# Mutations in an antibody Fv against bacterial acyl carrier protein

The target is a bacterial acyl carrier protein: MTNEEIIEKIRTTLAEEFEVDVETIQPDAPLIETLEMDSLDFVDMVVLIEQNFGFTVNGNDFVNIKTFQDFYDFIIEHLDKPNDGMEG

The starting Fv, numbered sequentially along each chain: VH: EVQLVESGGGLVKPGGSLRLSCAASGFTFSSYLMHWVRQTPEKRLEWVATIDDLFFVSYFPDSVKGRFTISRDNAKNSLYLQMNSLRAEDTAVYYCARHYLDYSDYGSHYMDVWGQGTTVTVSS VL: DIVMTQTPLSLSVTPGQPASISCKSSQRLEGVDGLDYLNWYLQKPGQSPQLLIYYASNRYSGVPDRFSGSGSGTDFTLKISRVEAEDVGVYYCMQYRRKPYTFGGGTKVEIK

The two are predicted to dock like this:
């Protein structure tokens, strides 16, 4: 998958799960505020990443994710590192 | 044992204000998302407010948004509901409730423990 | 808002007989994990609600095995295999898939 395909997959998955207009999912928009996330939605996010991209994350991985672009960069970086999901 | 005890209910006139408290014990309060749920005289249950433990965000249904504020003091194991501009339809028994999260059970979560409730009556 | 519809509004049951309560949601309640975000509560007379079933079918700790939940998607059922006197009260379903969290209107269970 190209980076553009990865980003579009993320955008559509999040829009569907959080029931937001995909147009609100812009690179510089704040992740938590845009998706109206609480701490329970974070658990769901971990499940979504594993289902769609096949790697496991923990809460510390999200400390520096503020915008959707930060989230895309995080996903793309982990997909570029074969075996990174084996750290879990 | 997990316990939640509400207080601060009473009789108040329309347009008035009231502050409810919920004292928590028997669990690590600061690690849990908390709710207020009310029960009307017709026995209908309505979710009223949520405050999370991680992002310190709060959520409300449209019926109380802008009038009610939820807060927590983790040092005192206490949850609060500030109710302003009260209306007759806010008359209810108000419960605080814990949202349980179990990481050992793959992140299972559900609203499990409710307090005994405190009664708010809004009447002229 | 997700509308939760319970039927019947009331049940009068001979002790030892089964009871069945239906709860239907206006939207699917499956989360990303494939679980249905539906709880069942019992409110006994003069008491606060207590959790019976979470994720549509899981019994909460200490709940007798005569209580069972089933269903998925939009159609859910609570069954009591043999109703006892202590089971009297109002049963509510609740969805927490989407805010605002919403409850069914309740089903009153009585012993005749």
């Amino acid at each position: 998958m190209t980076n553009e395909e990865i980003i579009e997959k993320i955008r559509t998955t999040l829009a569907e799960e959080f029931e937001v207009d995909v147009e609100t999912i812009q690179p510089d928009a704040p992740l938590i505020e845009t998706l109206e996330m609480d701490s329970l939605d974070f658990v769901d996010m971990v499940v979504l990443i594993e289902q769609n991209f096949g790697f496991t994350v923990n809460g510390n991985d999200f400390v520096n994710i503020k915008t959707f672009q930060d989230f895309y960069d995080f996903i793309i970086e982990h997909l570029d590192k074969p075996n990174d999901g084996m750290e879990g | 044992e997990v316990q939640l005890v509400e207080s601060g209910g009473g009789l108040v006139k329309p347009g008035g204000s009231l502050r409810l408290s919920c004292a928590a014990s028997g669990f690590t309060f600061s690690s849990y998302l908390m709710h207020w749920v009310r029960q009307t005289p017709e026995k209908r249950l309505e979710w009223v407010a949520t405050i999370d433990d991680l992002f310190f965000v709060s959520y409300f249904p449209d019926s109380v948004k802008g009038r009610f504020t939820i807060s927590r003091d983790n040092a005192k194991n206490s949850l609060y509901l500030q109710m302003n501009s009260l209306r007759a339809e806010d008359t209810a028994v108000y419960y605080c409730a814990r949202h349980y999260l179990d990481y050992s059970d793959y992140g299972s979560h559900y609203m499990d423990v409710w307090g005994q409730g405190t009664t708010v009556t809004v009447s002229s | 808002d997700i509308v939760m519809t319970q039927t019947p509004l009331s049940l009068s049951v001979t002790p030892g007989q089964p009871a069945s309560i239906s709860c239907k949601s206006s939207q699917r309640l499956e989360g990303v994990d494939g679980l249905d975000y539906l709880n069942w509560y019992l409110q006994k007379p003069g008491q606060s609600p207590q959790l019976l079933i979470y994720y549509a079918s899981n019994r909460y700790s200490g709940v007798p095995d005569r209580f069972s939940g089933s269903g998925s998607g939009t159609d859910f059922t609570l069954k009591i295999s043999r109703v006892e006197a202590e089971d009297v009260g109002v049963y509510y379903c609740m969805q927490y898939r989407r805010k605002p969290y919403t409850f069914g209107g309740g089903t009153k269970v009585e012993i005749k």

All structures and effects here come from comparing computed models of the complex, and none is measured.

## VL Val32Gln and VL Arg98Gly

Following VL Val32Gln and Arg98Gly, predicted binding is reduced. In the starting sequence, VL Val32 in CDR-L1 sits against target Glu17, Asp44, Val47 and Leu48, while VL Arg98 in CDR-L3 makes a salt bridge to target Glu19 and a hydrogen bond to the Glu17 backbone. The variant cannot be placed reliably. Either a polar amide on a partly hydrophobic patch or the missing arginine could be responsible.

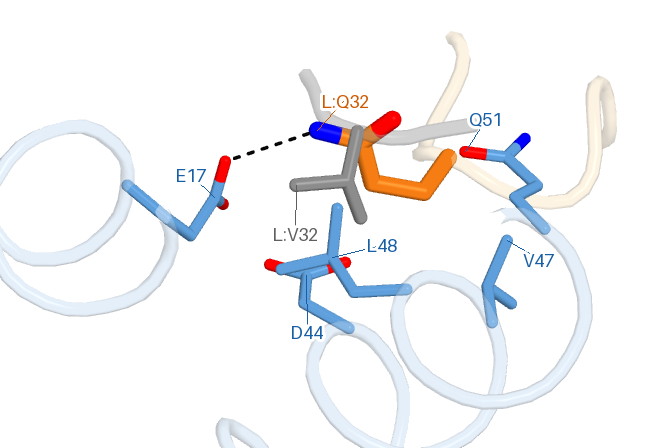
VL Val32Gln, with the old side chain in gray, the new one in orange, and target Glu17, Asp44, Val47, Leu48 and Gln51 in blue. Throughout, dashed lines are the polar contacts of just the one model drawn; the discussion ignores those that don't recur across predictions.

## VH His109Phe

The VH His109Phe variant is expected to lose much of its affinity. The histidine, in CDR-H3, rests against target Leu40. Phenylalanine might seem a natural partner for leucine, yet no convincing complex emerges. The imidazole's smaller size or its polarity may matter, though the contacts do not tell us.

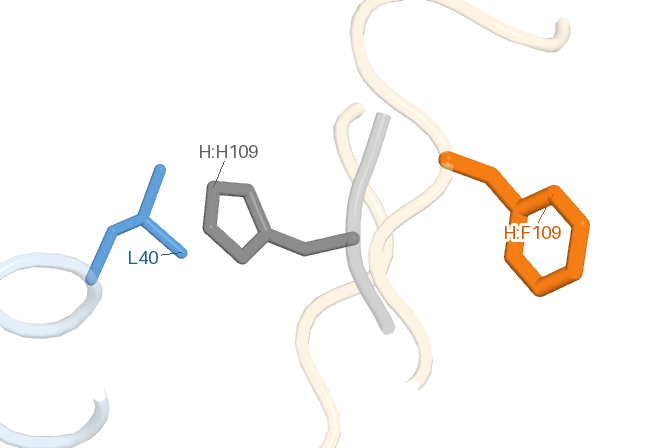
VH His109Phe beside target Leu40, with the variant superposed on the parent pose.

## VL Val32Pro and VL Lys99Arg

With VL Val32Pro and Lys99Arg, affinity is estimated to be higher than that of the parent sequence. VL Pro32 keeps the valine's contacts, including the backbone hydrogen bond to target Gln51, and may stiffen the loop. VL Arg99 retains the salt bridge to target Asp38 and adds a hydrogen bond to the Glu36 backbone. Nearby, VL Asp33 now meets target Val47, and VL Tyr37 hydrogen-bonds to target Asp44. We cannot divide the credit, and both mutations enter the parent sequence.

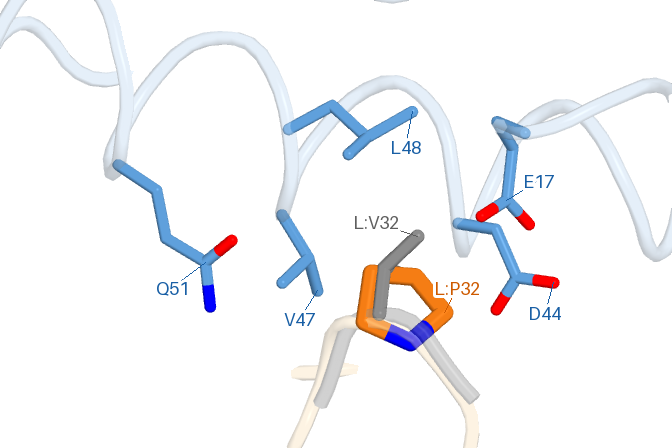
VL Val32Pro with target Glu17, Asp44, Val47, Leu48 and Gln51.

## VH Tyr59Arg

After VH Tyr59Arg, modelled binding falls sharply. The CDR-H2 tyrosine lies against target loop residues Glu36 and Met37 and hydrogen-bonds to both backbones. Arginine keeps the Glu36 bond and forms salt bridges to target Asp38 and Asp41, but gives up the ring's packing and the Met37 bond. VH Leu33 also leaves target Asp38, and VL Tyr37 loses its bond to target Asp44. Even on this acidic surface, extra charge pairs apparently cannot replace a well-seated ring.

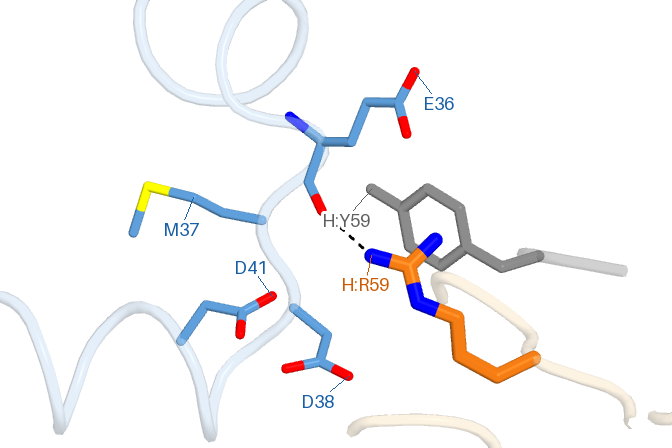
VH Tyr59Arg with target Glu36, Met37, Asp38 and Asp41.

## VH Tyr106Asn

The VH Tyr106Asn variant is predicted to keep roughly the affinity of the parent sequence. This CDR-H3 tyrosine only grazes target Val43 and Glu50, and asparagine still brushes Val43, so there seems little to lose. The parent sequence keeps its tyrosine.

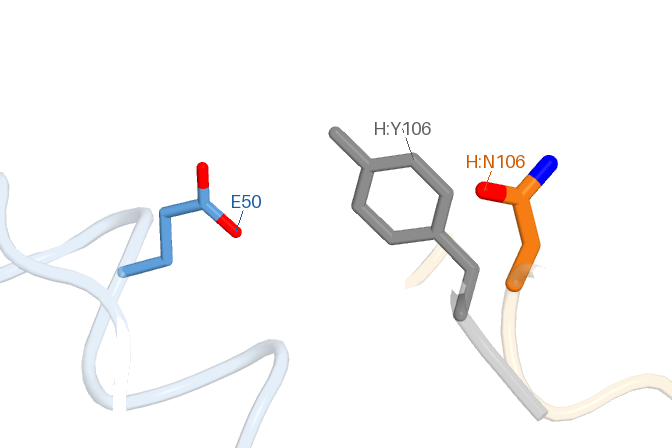
VH Tyr106Asn with target Glu50.

## VH Tyr59Arg and VL Arg99Asn

For VH Tyr59Arg with VL Arg99Asn, estimated affinity is far below that of the parent sequence. VH Arg59 again trades ring packing for salt bridges to target Asp38 and Asp41. The shorter, neutral VL Asn99 makes no lasting contact, where arginine reaches target Glu36 and Asp38. Since the VH mutation is very costly alone, the asparagine's share is uncertain.

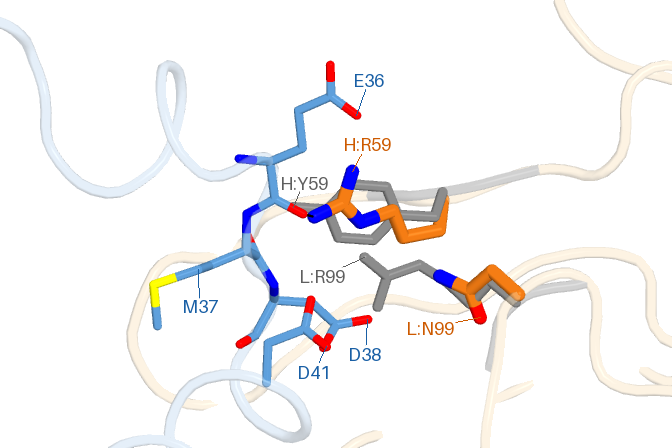
VH Tyr59Arg and VL Arg99Asn with target Glu36, Met37, Asp38 and Asp41, the parent superposed on the variant pose.

## VH Leu54Gln and VL Arg99Ser

Following VH Leu54Gln and VL Arg99Ser, computed binding is greatly reduced. In the parent sequence, VH Leu54 leans on target Ser39, and VL Arg99 holds target Glu36 and Asp38. The variant has no trustworthy pose to inspect. Both mutations could loosen the grip on this one stretch, and their effects cannot be separated.

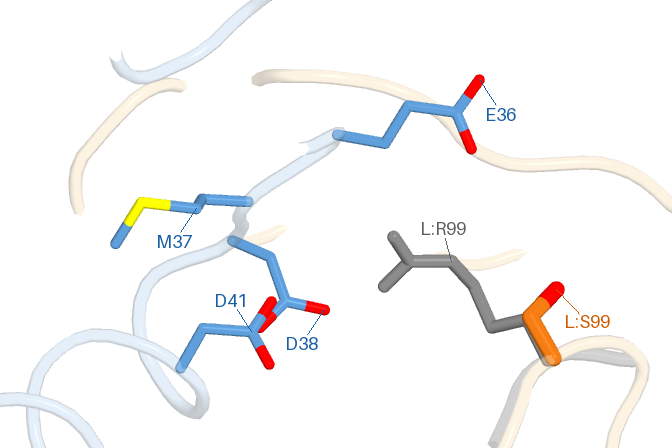
VL Arg99Ser, superposed on the parent pose, with target Glu36, Met37, Asp38 and Asp41.

## VH Tyr106Phe

The VH Tyr106Phe variant is expected to bind about as well as the parent sequence. Without its hydroxyl, the formerly peripheral ring settles against target Phe42, Val43 and Gly59. The contacts do not explain why this brings no gain, but as with asparagine, the position looks tolerant. The mutation is not kept.

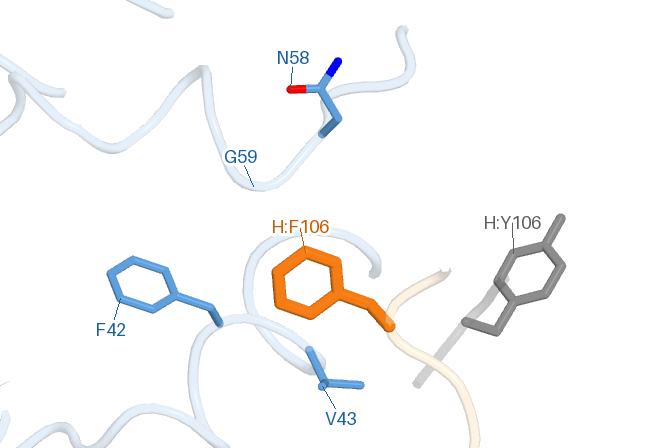
VH Tyr106Phe with target Phe42, Val43, Asn58 and Gly59, the parent superposed on the variant pose.

## VH Asp53Gly

The VH Asp53Gly variant's affinity is estimated to be much lower than that of the parent sequence. The CDR-H2 aspartate hydrogen-bonds to target Ser39, and with glycine the binding mode becomes uncertain. Losing that bond is a plausible cause, although glycine may also make the loop too flexible.

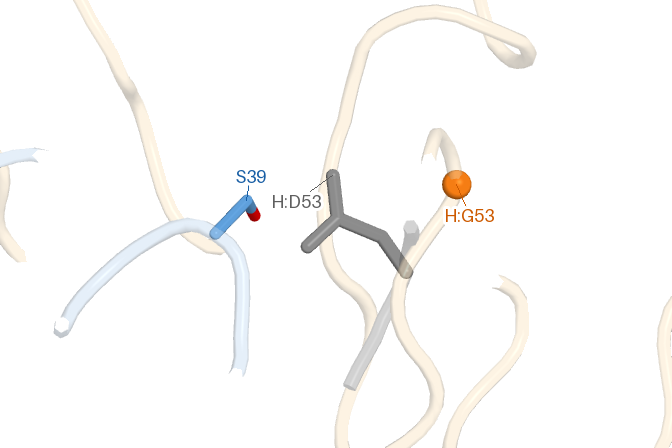
VH Asp53Gly beside target Ser39.

## VL Gln27Tyr and VL Asp33Phe

Following VL Gln27Tyr and Asp33Phe, predicted binding is essentially unaltered. VL Tyr27 hydrogen-bonds to target Glu19, which the glutamine hardly reaches. VL Phe33 removes a negative charge near target Asp44 and lies against Val47 and Gln51, and VL Arg28 gains a salt bridge to target Glu19. However, VL Arg97 and Arg98 lose their bonds to target Glu17, and VL Pro32 its bond to target Gln51. Gains and losses seem to cancel, and neither mutation is retained.

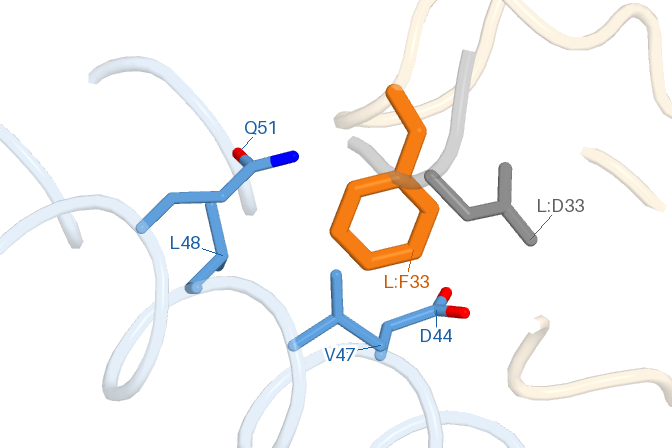
VL Asp33Phe with target Asp44, Val47, Leu48 and Gln51.

## VH Asp52Glu and VL Pro32Ala

The variant carrying VH Asp52Glu and VL Pro32Ala is predicted to lose a great deal of affinity. VH Asp52 fits against target Asp38 and hydrogen-bonds to the Ser39 backbone, a geometry that an extra methylene could spoil. Alanine at VL 32 also offers less surface to target Val47 and Leu48. With no dependable model of the complex, either explanation remains possible.

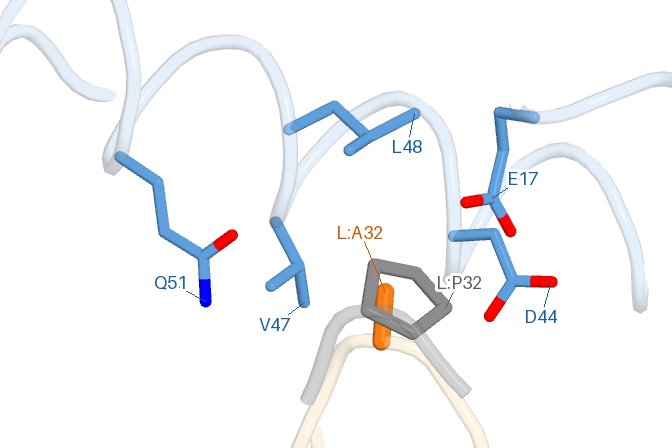
VL Pro32Ala with target Glu17, Asp44, Val47, Leu48 and Gln51.

## VH His99Val

The estimated affinity of VH His99Val is lower than that of the parent sequence. This CDR-H3 histidine touches target Leu40, whereas valine, presumably too short, makes no persistent contact. A new contact between VH Tyr59 and target Asp38 evidently does not compensate.

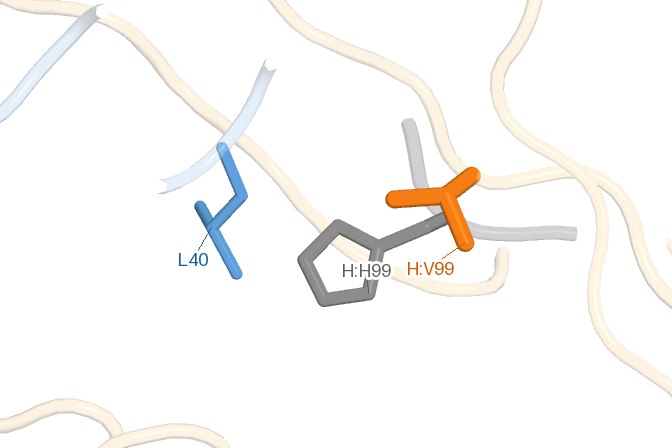
VH His99Val beside target Leu40.

## VH Asp52Glu and VL Arg97Lys

After VH Asp52Glu and VL Arg97Lys, modelled binding is much weaker. Both preserve charge, yet the Fv finds no well-defined position. The bond from VH Asp52 to target Ser39 and the salt bridge from VL Arg97 to target Glu17 may depend on exact side-chain shape. Suspicion falls on VH Asp52Glu, common to two large losses, but it is not tested alone.

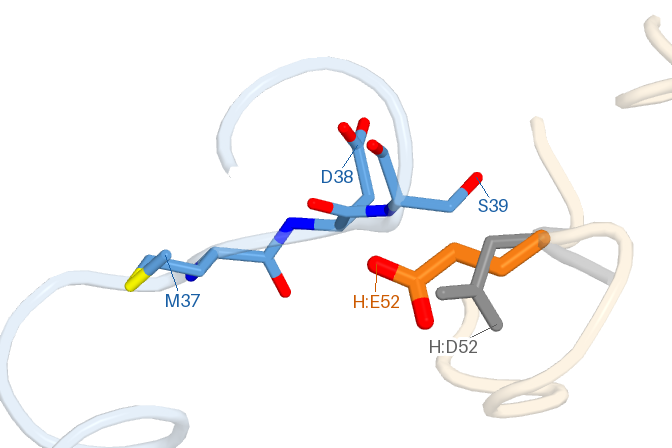
VH Asp52Glu, superposed on the parent pose, with target Met37, Asp38 and Ser39.

## VH Phe56Gly

The VH Phe56Gly variant is expected to gain affinity. Neither residue at this CDR-H2 position holds a stable contact with the target, so the effect is probably indirect. VH Phe55 picks up target Met37, VH Tyr59 target Asp38, and VH Tyr103 target Val43, while VL Asp33 no longer sits close to target Asp44. Glycine may let the loop turn more easily and the Fv seat better. It joins the parent sequence.

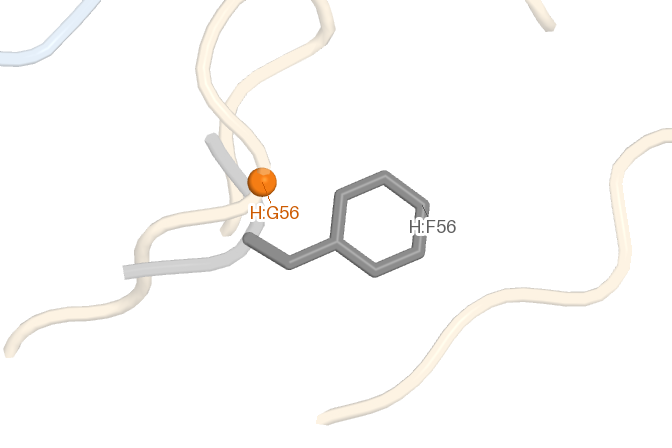
VH Phe56Gly, with no target residue near enough to be drawn.

## VL Asp33Ser

The VL Asp33Ser variant's affinity is estimated to exceed that of the parent sequence. Serine touches target Val47 just as aspartate does, and the VH contacts gained with Phe56Gly disappear, so contacts do not explain the improvement. Less negative charge facing an acidic target may help at longer range. Phenylalanine also removes that charge without a net gain, but it is bulkier and comes with a second mutation. Serine is carried forward.

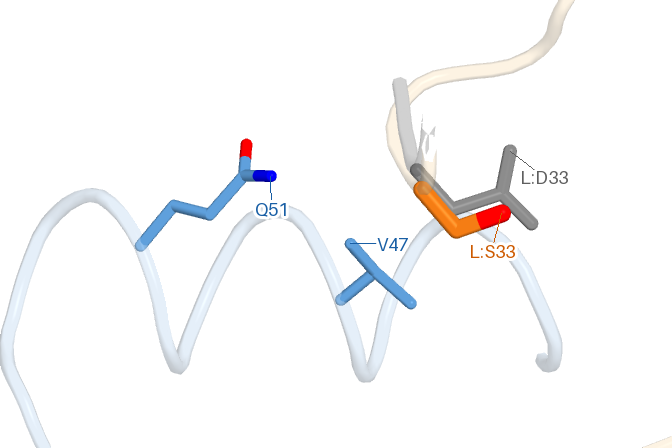
VL Asp33Ser with target Val47 and Gln51.

## VH Asp52Asn and VH Phe55Val

Following VH Asp52Asn and Phe55Val, predicted binding drops steeply. VH Asn52 stays against target Asp38 but loses the hydrogen bond to the Ser39 backbone, for which a carboxylate is probably the better acceptor. VH Phe55 spans target Ile32, Asp38, Ser39 and Phe42, whereas valine holds none of them, and VH Val57 also leaves target Asp38. Either mutation could dominate, and new contacts elsewhere, including VL Tyr101 to target Asp38, do not rescue the variant.

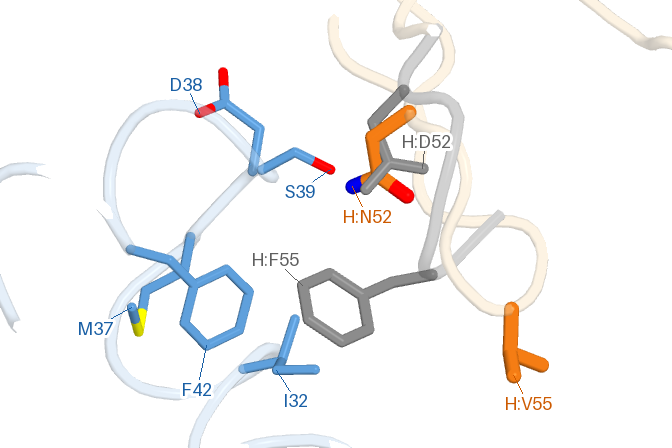
VH Asp52Asn and Phe55Val with target Ile32, Met37, Asp38, Ser39 and Phe42.

## What the target wants from a binder

The best design carries VH Phe56Gly with VL Val32Pro, Asp33Ser and Lys99Arg. It is predicted to bind far better than the starting Fv, with a confidently modelled interface.

Its sequence is: VH: EVQLVESGGGLVKPGGSLRLSCAASGFTFSSYLMHWVRQTPEKRLEWVATIDDLFGVSYFPDSVKGRFTISRDNAKNSLYLQMNSLRAEDTAVYYCARHYLDYSDYGSHYMDVWGQGTTVTVSS VL: DIVMTQTPLSLSVTPGQPASISCKSSQRLEGPSGLDYLNWYLQKPGQSPQLLIYYASNRYSGVPDRFSGSGSGTDFTLKISRVEAEDVGVYYCMQYRRRPYTFGGGTKVEIK

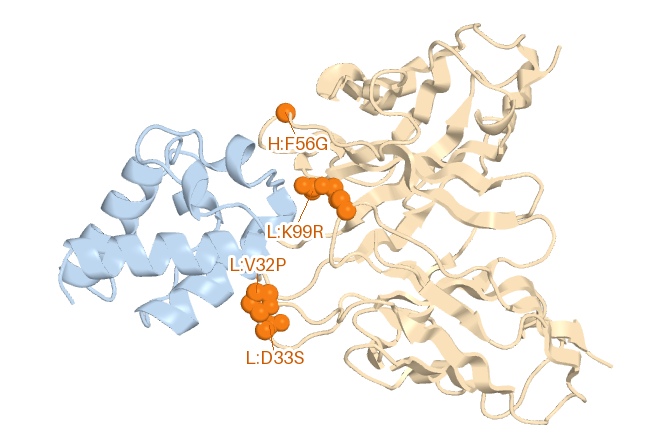
The final complex, with the target in pale blue, the Fv in pale orange and the side chains that differ from the start as orange spheres.

The predictions favor a close fit around target residues 36 to 40. That means short carboxylates at VH 52 and 53 for target Ser39, aromatic rings at VH 55 and 59, and histidines at VH 99 and 109 against target Leu40. Single mutations support VH 53, 59, 99 and 109, while the case for VH 52 and 55 rests on paired ones. Glycine is preferred to phenylalanine at VH 56, and VH 106 tolerates change.

In VL, the models favor a compact nonpolar residue, here proline, at 32 against target Val47 and Leu48, and a small neutral one at 33. Arginines at VL 97, 98 and 99 meet target Glu17, Glu19 and Asp38. Of these VL positions, only 33 is tested alone.

The predictions argue against trading VH Tyr59 for positive charge, shortening the side chains that reach target Ser39 and Leu40, and assuming that a mutation is safe because it preserves charge.